# Designing a nanobody against flagellar protein FliT

The target is the flagellar protein FliT from Gammaproteobacteria.

Target sequence: MPSRQQHWEAIVALSRRMQSLAREGQWDEVTALELQRRNDMEAFFSRQVTADEAEFIAEGIREVMDLDRETMVRCAAAREETGKQAGVVHQGRRMEAAYNGNR

Starting nanobody (numbered sequentially, like the target): QVQLVESGGGLVQAGASLRLSCAASGSFSDPTLSIFGWYRQAPGKQRELVAAIIVSFSLPNYADSVKGRFTISRDRAKNMVYLQMNSLKPEDTAVYYCNFFGYRSGKTEDSWGQGTQVTVSS

Backbone model:
Amino acid sequence: MPSRQQHWEAIVALSRRMQSLAREGQWDEVTALELQRRNDMEAFFSRQVTADEAEFIAEGIREVMDLDRETMVRCAAAREETGKQAGVVHQGRRMEAAYNGNR
Amino acid sequence: QVQLVESGGGLVQAGASLRLSCAASGSFSDPTLSIFGWYRQAPGKQRELVAAIIVSFSLPNYADSVKGRFTISRDRAKNMVYLQMNSLKPEDTAVYYCNFFGYRSGKTEDSWGQGTQVTVSS
């Protein structure tokens, strides 16, 4: 079974993949990985953190937050560009059912 | 050092609600890892995690037995952590403890409150 540290490192690796995908503009994949990472973090933190784990968890948190900052900046820039281009208020997106998560 | 004081426990009937409060005082400034949690211990049982919130991500998590019924929340300005307990069951009877776990610069802190009794009668 993967160690606690290996489990944590896999969660951090999702954040690195998200950054790479954000640099390539692959926003659907970024969203999918964000959901996966959230689920994995919930599972990881459902058990009590111990003192011998604190350092590697904290190091990973710092890395995730740094990576997320870049991803969020890129996402915001892409959203602003799309808004200018698309005339954003168009309701064609109520089309909805095939894209339930996107109203 | 962080000091924790719980309140809000009591005797209620099954189906009722209670809100537990945990007042945090003292300092552990700018931790890289900071987790507030609620744990409970029933007579003859091991202490178990009920709910926790990972401060850096504002991420709550819950034991399976309380999902959908309990909500952990935090008021950073008042240094308070809450546990809203709805649809209480006799199985929720326990002493509830507030916990803070912090890490910064090679140092850890694992602080516990004194506990508050919750009793749910059938």

The structures and binding effects described here may be plausible, but all are computed and none is measured.

## 1. Candidate p.Phe28Thr

With p.Phe28Thr in CDR1, the binder is predicted to bind more tightly than the starting design. Neither side chain makes lasting contact with FliT, so any effect is probably indirect. Binder Ser56 and Arg76 gain hydrogen bonds to target Asn102 and Arg103, while binder Asn61 lets go of target Phe45 and binder Phe101 of target Ala51. This candidate becomes the working design.

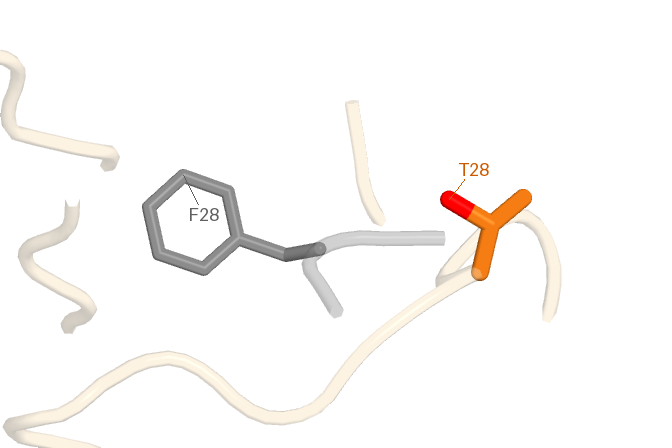
p.Phe28Thr with the old binder overlaid on the new pose, old side chain gray and new orange; target residues, blue in close-ups, are too distant to appear. The close-ups each come from a single predicted structure, whose polar contacts are dashed; the discussion ignores those that don't recur across predictions.

## 2. Candidate p.Ile54Met + p.Ser56Val + p.Asn61Arg

The CDR2 combination p.Ile54Met + p.Ser56Val + p.Asn61Arg is predicted to bind more tightly than the working design. Met54 rests on target Phe45, as isoleucine did. Val56 trades a backbone hydrogen bond to target Asn102 for nonpolar contact with target Ile61 and Met65. Binder Arg61 stays against target Ser46 and hydrogen-bonds to the backbone of Phe45, where asparagine used that of Glu42.

Covering more hydrophobic surface may outweigh a few contacts lost elsewhere, though no single mutation can take the credit. All three are carried forward.

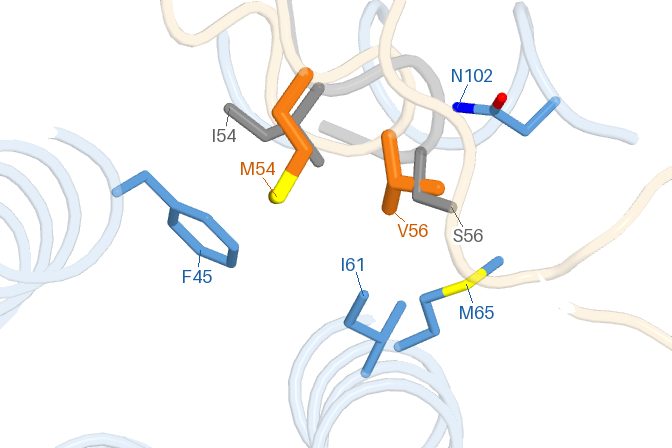
p.Ser56Val and p.Ile54Met with target Phe45, Ile61, Met65 and Asn102.

## 3. Candidate p.Arg61Tyr

Changing CDR2 by p.Arg61Tyr gives a candidate predicted to bind more weakly. Tyrosine keeps the contact with target Ser46 but loses the hydrogen bond to the Phe45 backbone, and new packing by binder Thr32, Ile35 and Phe101 does not compensate. A rigid ring may fit here less well than a long, flexible side chain. Arg61 stays.

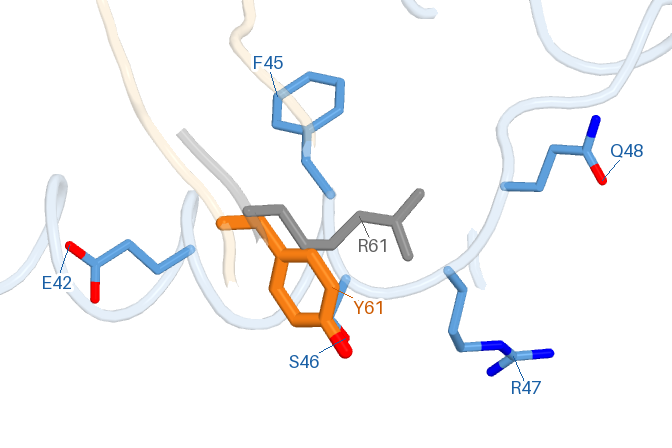
p.Arg61Tyr with target Glu42, Phe45, Ser46, Arg47 and Gln48.

## 4. Candidate p.Val56Trp + p.Leu59Trp + p.Phe101Thr

Together, p.Val56Trp + p.Leu59Trp + p.Phe101Thr yield a binder predicted to bind far more weakly, with no reliable placement on FliT. In the working design, Val56 meets target Ile61 and Met65, Leu59 meets Met41 and Phe45, and CDR3's Phe101 covers Val49, Ala51 and Ala54. Two tryptophans could crowd CDR2 while threonine leaves a gap, but these effects cannot be separated. None is kept.

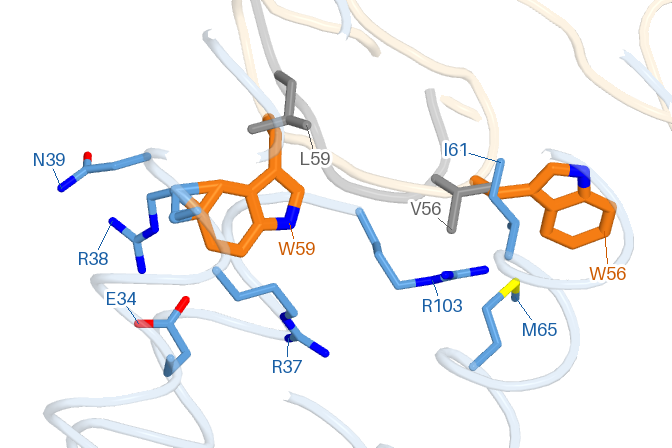
p.Leu59Trp and p.Val56Trp with target residues including Arg38, Ile61 and Met65.

## 5. Candidate p.Ile35Pro

The CDR1 mutation p.Ile35Pro leaves the nanobody predicted to bind much more weakly. Isoleucine lies against target Val49, whereas the proline variant has no dependable binding arrangement. Proline offers less nonpolar reach and lacks a backbone NH, so it may disturb both the contact and the local fold. Ile35 remains.

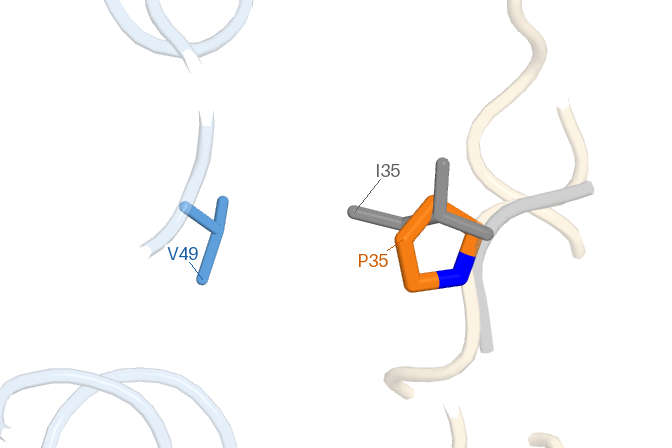
p.Ile35Pro beside target Val49, with the variant overlaid on the earlier design's pose.

## 6. Candidate p.Ile35Asp

At the same position, p.Ile35Asp is predicted to bind far more weakly. The nanobody docks differently, with Asp35 forming a salt bridge to target Arg79 in place of the contact with Val49. A charge is presumably costly on the original nonpolar surface, and a salt bridge in another pose need not repay the loss. Both substitutions suggest a need for hydrophobic bulk, and the working design keeps isoleucine.

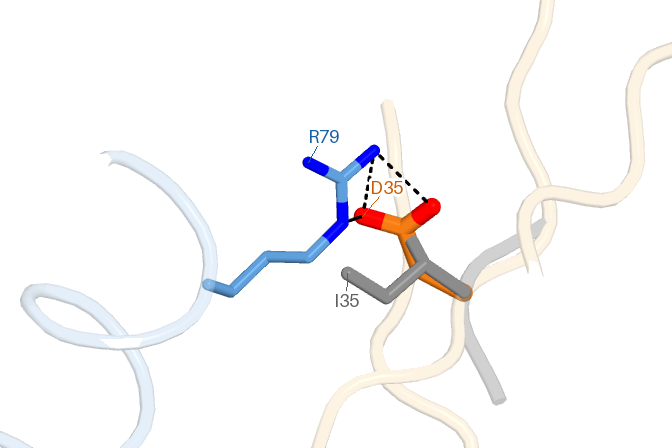
p.Ile35Asp beside target Arg79, with the old binder overlaid on the new pose.

## 7. Candidate p.Leu33Gly

A nanobody carrying p.Leu33Gly in CDR1 is predicted to bind much more weakly. Leucine nestles among target Ala54, Ile57, Ala58 and Ile61 along a helix; with glycine, the complex cannot be modelled with confidence. Removing the side chain probably uncovers this hydrophobic patch and loosens the loop. Leu33 is retained.

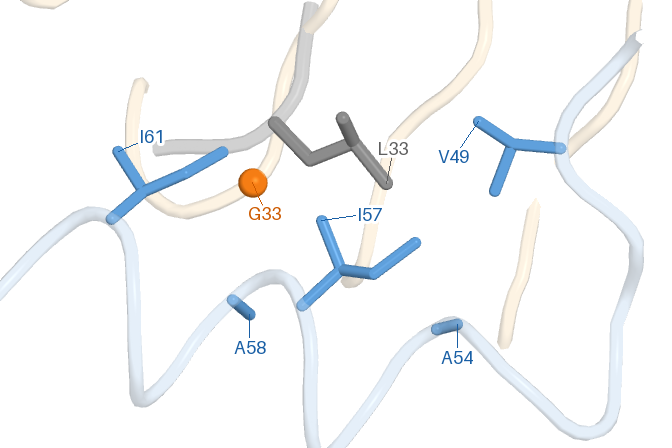
p.Leu33Gly with target Val49, Ala54, Ile57, Ala58 and Ile61.

## 8. Candidate p.Leu59Arg + p.Arg61Glu

With p.Leu59Arg + p.Arg61Glu, CDR2 gives a binder predicted to bind far more weakly, and its position on the target becomes uncertain. The first mutation puts a charge where leucine covers target Met41 and Phe45. The second substitutes a carboxylate, which cannot donate a hydrogen bond to a backbone carbonyl as arginine can near target Phe45. Either could be responsible, and both are dropped.

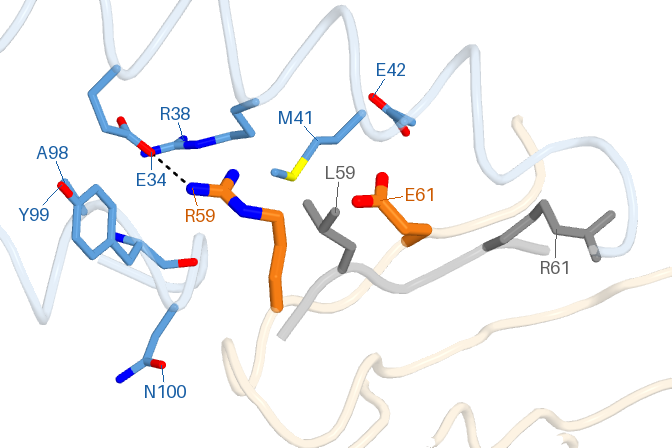
p.Leu59Arg and p.Arg61Glu with target residues including Arg38, Met41 and Glu42.

## 9. Candidate p.Arg61Gln

The single mutation p.Arg61Gln produces a candidate predicted to bind more weakly. Glutamine preserves the hydrogen bond to the target Phe45 backbone, but its packing moves from Ser46 to Phe45. Binder Arg76 also gains a bond to the target Asn100 backbone.

Tyrosine keeps only the Ser46 contact and glutamine only the hydrogen bond, so arginine's advantage may lie in managing both, or in its charge. The working design is unchanged.

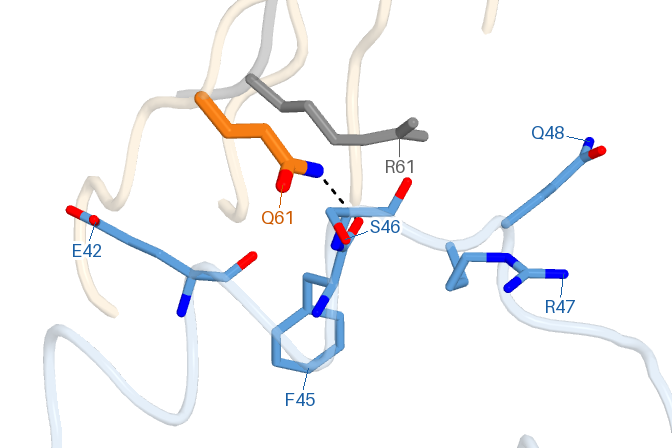
p.Arg61Gln with target Glu42, Phe45, Ser46, Arg47 and Gln48.

## 10. Candidate p.Met54Ala + p.Val56Ala

The CDR2 pair p.Met54Ala + p.Val56Ala is predicted to bind much more weakly, and no trustworthy complex emerges. Methionine reaches target Phe45, and valine reaches target Ile61 and Met65. Alanine is also nonpolar but probably too short to fill these spaces, although the pair does not reveal which loss matters more. Neither mutation is adopted.

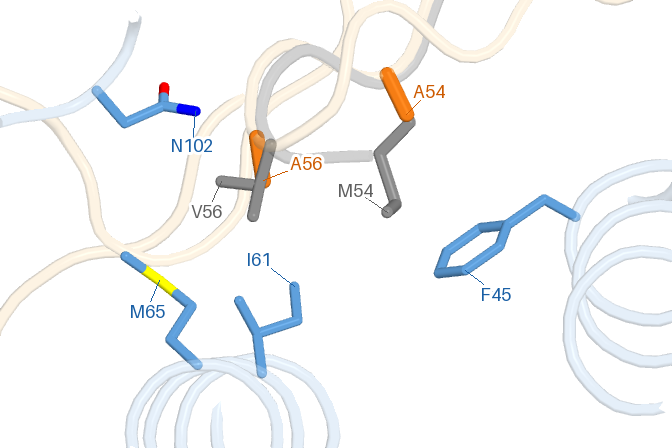
p.Val56Ala and p.Met54Ala with target Phe45, Ile61, Met65 and Asn102, the variant overlaid on the earlier design's pose.

## 11. Candidate p.Phe57Ile + p.Phe101His

Combining p.Phe57Ile + p.Phe101His gives a nanobody predicted to bind far more weakly, without a well-defined docking position. CDR2's Phe57 spans target Met41, Ile61 and Val64, while Phe101 covers target Val49, Ala51 and Ala54. Isoleucine keeps hydrophobicity but loses the broad ring; histidine keeps a ring but is more polar. Either compromise may spoil the fit, and both phenylalanines stay.

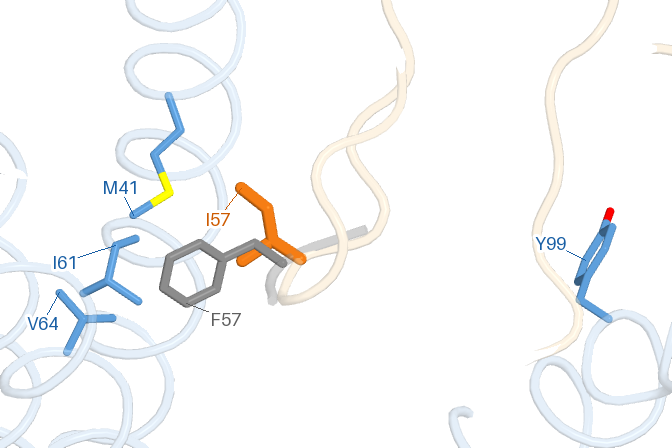
p.Phe57Ile with target Met41, Ile61, Val64 and Tyr99.

## 12. Candidate p.Ser34Lys + p.Pro60Lys

With p.Ser34Lys + p.Pro60Lys, in CDR1 and CDR2 respectively, the nanobody is predicted to bind more tightly. Neither original residue holds a steady contact with FliT. Lys34 only grazes target Asn102 and Arg103, and Lys60 just brushes target Phe45.

The clearer changes are next door: binder Ile35 gains contact with target Phe45, and binder Arg61 with Phe45 and Arg47. One or both lysines may help their neighbours settle against the target. Both enter the working design.

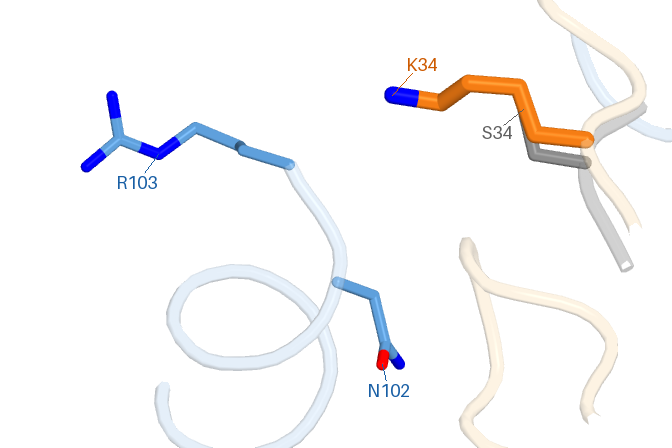
p.Ser34Lys with target Asn102 and Arg103.

## 13. Candidate p.Ser58Asp + p.Phe101Arg

The candidate bearing p.Ser58Asp + p.Phe101Arg is predicted to bind much more weakly. CDR2 position 58 is peripheral, with serine skimming target Asn102 and aspartate skimming Arg38. At binder position 101, packing on target Ala51 and Ala54 gives way to a hydrogen bond with the Val49 backbone. That exchange looks the likelier cause, though this pair cannot establish it. Neither is kept.

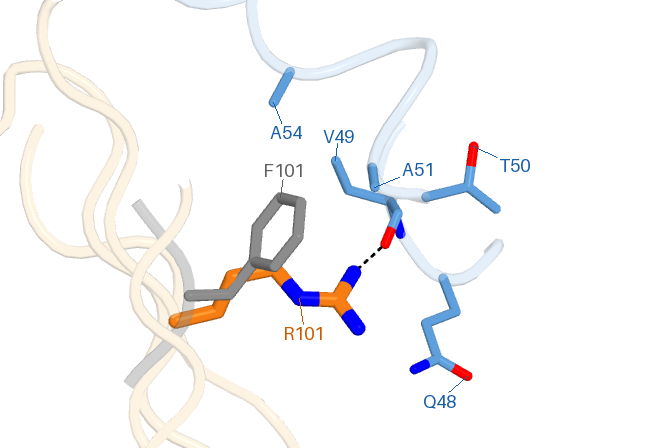
p.Phe101Arg with target Gln48, Val49, Thr50, Ala51 and Ala54.

## 14. Candidate p.Asp110Glu

After p.Asp110Glu in CDR3, the nanobody is predicted to bind about as tightly as before. Both residues are acidic, and neither engages FliT consistently. A hydrogen bond from framework Tyr39 to target Gln48 disappears at little apparent cost. The working design keeps Asp110.

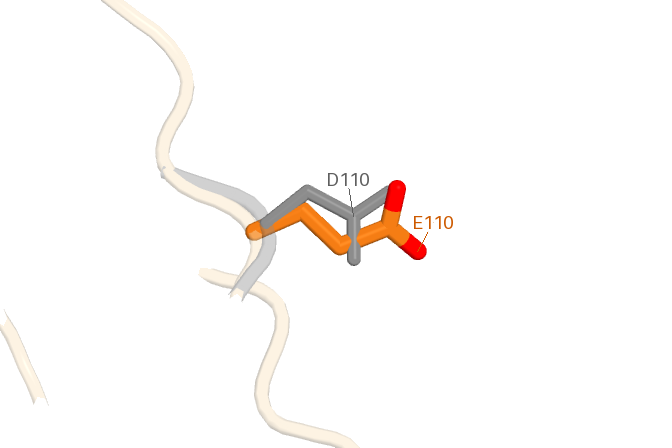
p.Asp110Glu, with no target residue near enough to draw.

## 15. Candidate p.Phe101Arg + p.Tyr103Trp + p.Arg104Asp

The CDR3 trio p.Phe101Arg + p.Tyr103Trp + p.Arg104Asp is predicted to bind more weakly. Arg101 abandons target Ala51 and Ala54 and makes only glancing contact with Gln48. Trp103 touches only target Ala54, whereas tyrosine also reaches Glu55 and Ala58. Binder position 104 stays clear of FliT. Reduced coverage of this helix plausibly outweighs a new contact between binder Thr32 and target Ile61. All three mutations are set aside.

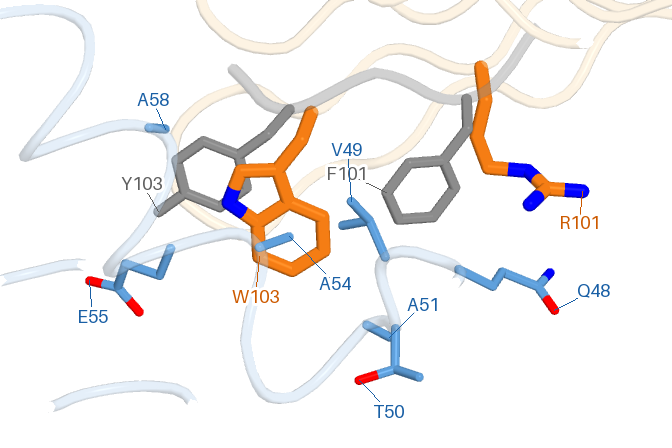
p.Tyr103Trp and p.Phe101Arg with target residues including Gln48, Ala51, Ala54, Glu55 and Ala58.

## 16. Candidate p.Phe101Arg

Alone, p.Phe101Arg gives a binder predicted to bind far more weakly. Arginine leans on target Gln48 and hydrogen-bonds to the Val49 backbone, leaving Ala51 and Ala54, while binder Arg61 loses target Arg47. The small alanines probably offer a flat, nonpolar surface best covered by phenylalanine.

This mutation could by itself account for candidate 13. Candidate 15 suffers less, so its other mutations may offer partial compensation, which the contacts do not explain. Phe101 stays.

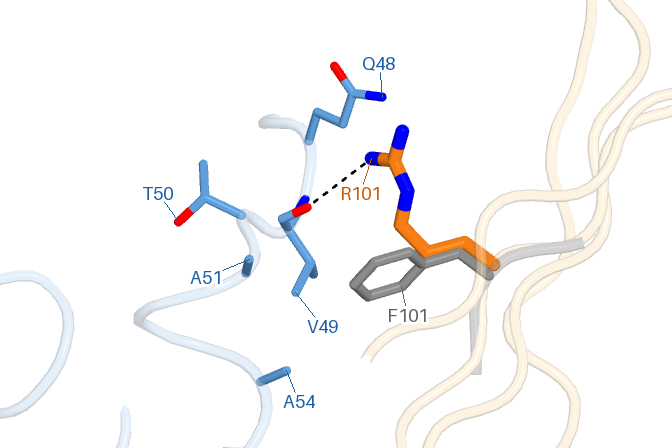
p.Phe101Arg with target Gln48, Val49, Thr50, Ala51 and Ala54.

## 17. Candidate p.Arg104Asp

On its own, p.Arg104Asp is predicted to bind neither more tightly nor more weakly to any clear degree. Neither side chain stays in contact with FliT, which likely explains why reversing the charge is tolerated. Binder Thr32 picks up target Ile61 without evident benefit, and the mutation is not carried forward.

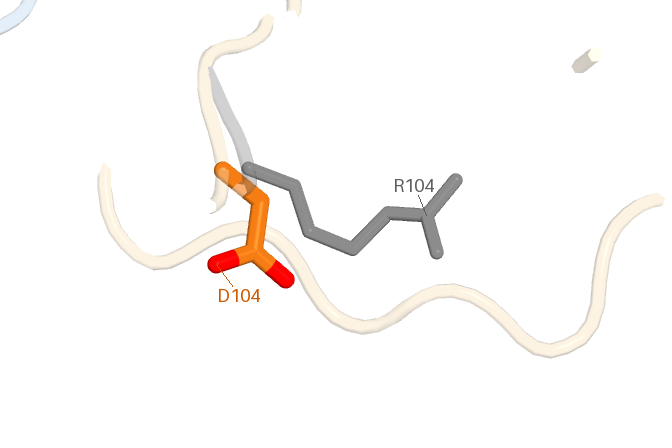
p.Arg104Asp, with no target residue near enough to draw.

## The resulting design

The best design is candidate 12, carrying p.Phe28Thr + p.Ser34Lys + p.Ile54Met + p.Ser56Val + p.Pro60Lys + p.Asn61Arg. Its interface is modelled with confidence, and it is predicted to bind far more tightly than the starting nanobody.

Final sequence: QVQLVESGGGLVQAGASLRLSCAASGSTSDPTLKIFGWYRQAPGKQRELVAAIMVVFSLKRYADSVKGRFTISRDRAKNMVYLQMNSLKPEDTAVYYCNFFGYRSGKTEDSWGQGTQVTVSS

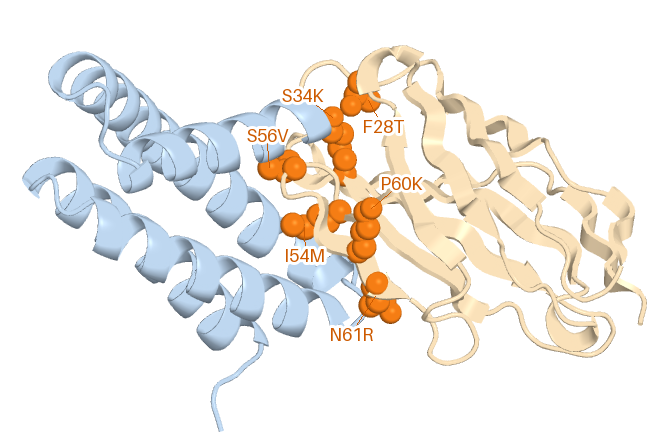
The whole final complex, with FliT pale blue, the nanobody pale orange and side chains that differ from the start as orange spheres.

## What FliT wants from a binder

The predictions favor well-fitted hydrophobic side chains over the target's helical surface from Met41 to Met65. The best single-mutation evidence supports binder Leu33 against target Ala54, Ile57 and Ile61, Ile35 against Phe45 and Val49, and Phe101 over Ala51 and Ala54. At binder position 61, long, positively charged arginine is preferred to tyrosine or glutamine, and in the final model it lies along target Phe45 to Gln48.

Evidence from combined mutations also favors nonpolar Met54, Val56, Phe57 and Leu59 in the binder's CDR2, together covering target Met41, Phe45, Ile61, Val64 and Met65, with CDR3's Tyr103 along target Ala54, Glu55 and Ala58. At the binder's margins, Thr28 and the Lys34 and Lys60 pair appear to help indirectly, while positions 104 and 110 tolerate the changes tried.

The predictions argue against placing charges on the nonpolar contacts, shrinking those side chains to glycine or alanine, putting proline at binder position 35 and, less certainly, crowding CDR2 with tryptophans. In these models, a new hydrogen bond or salt bridge does not make up for losing a central hydrophobic contact.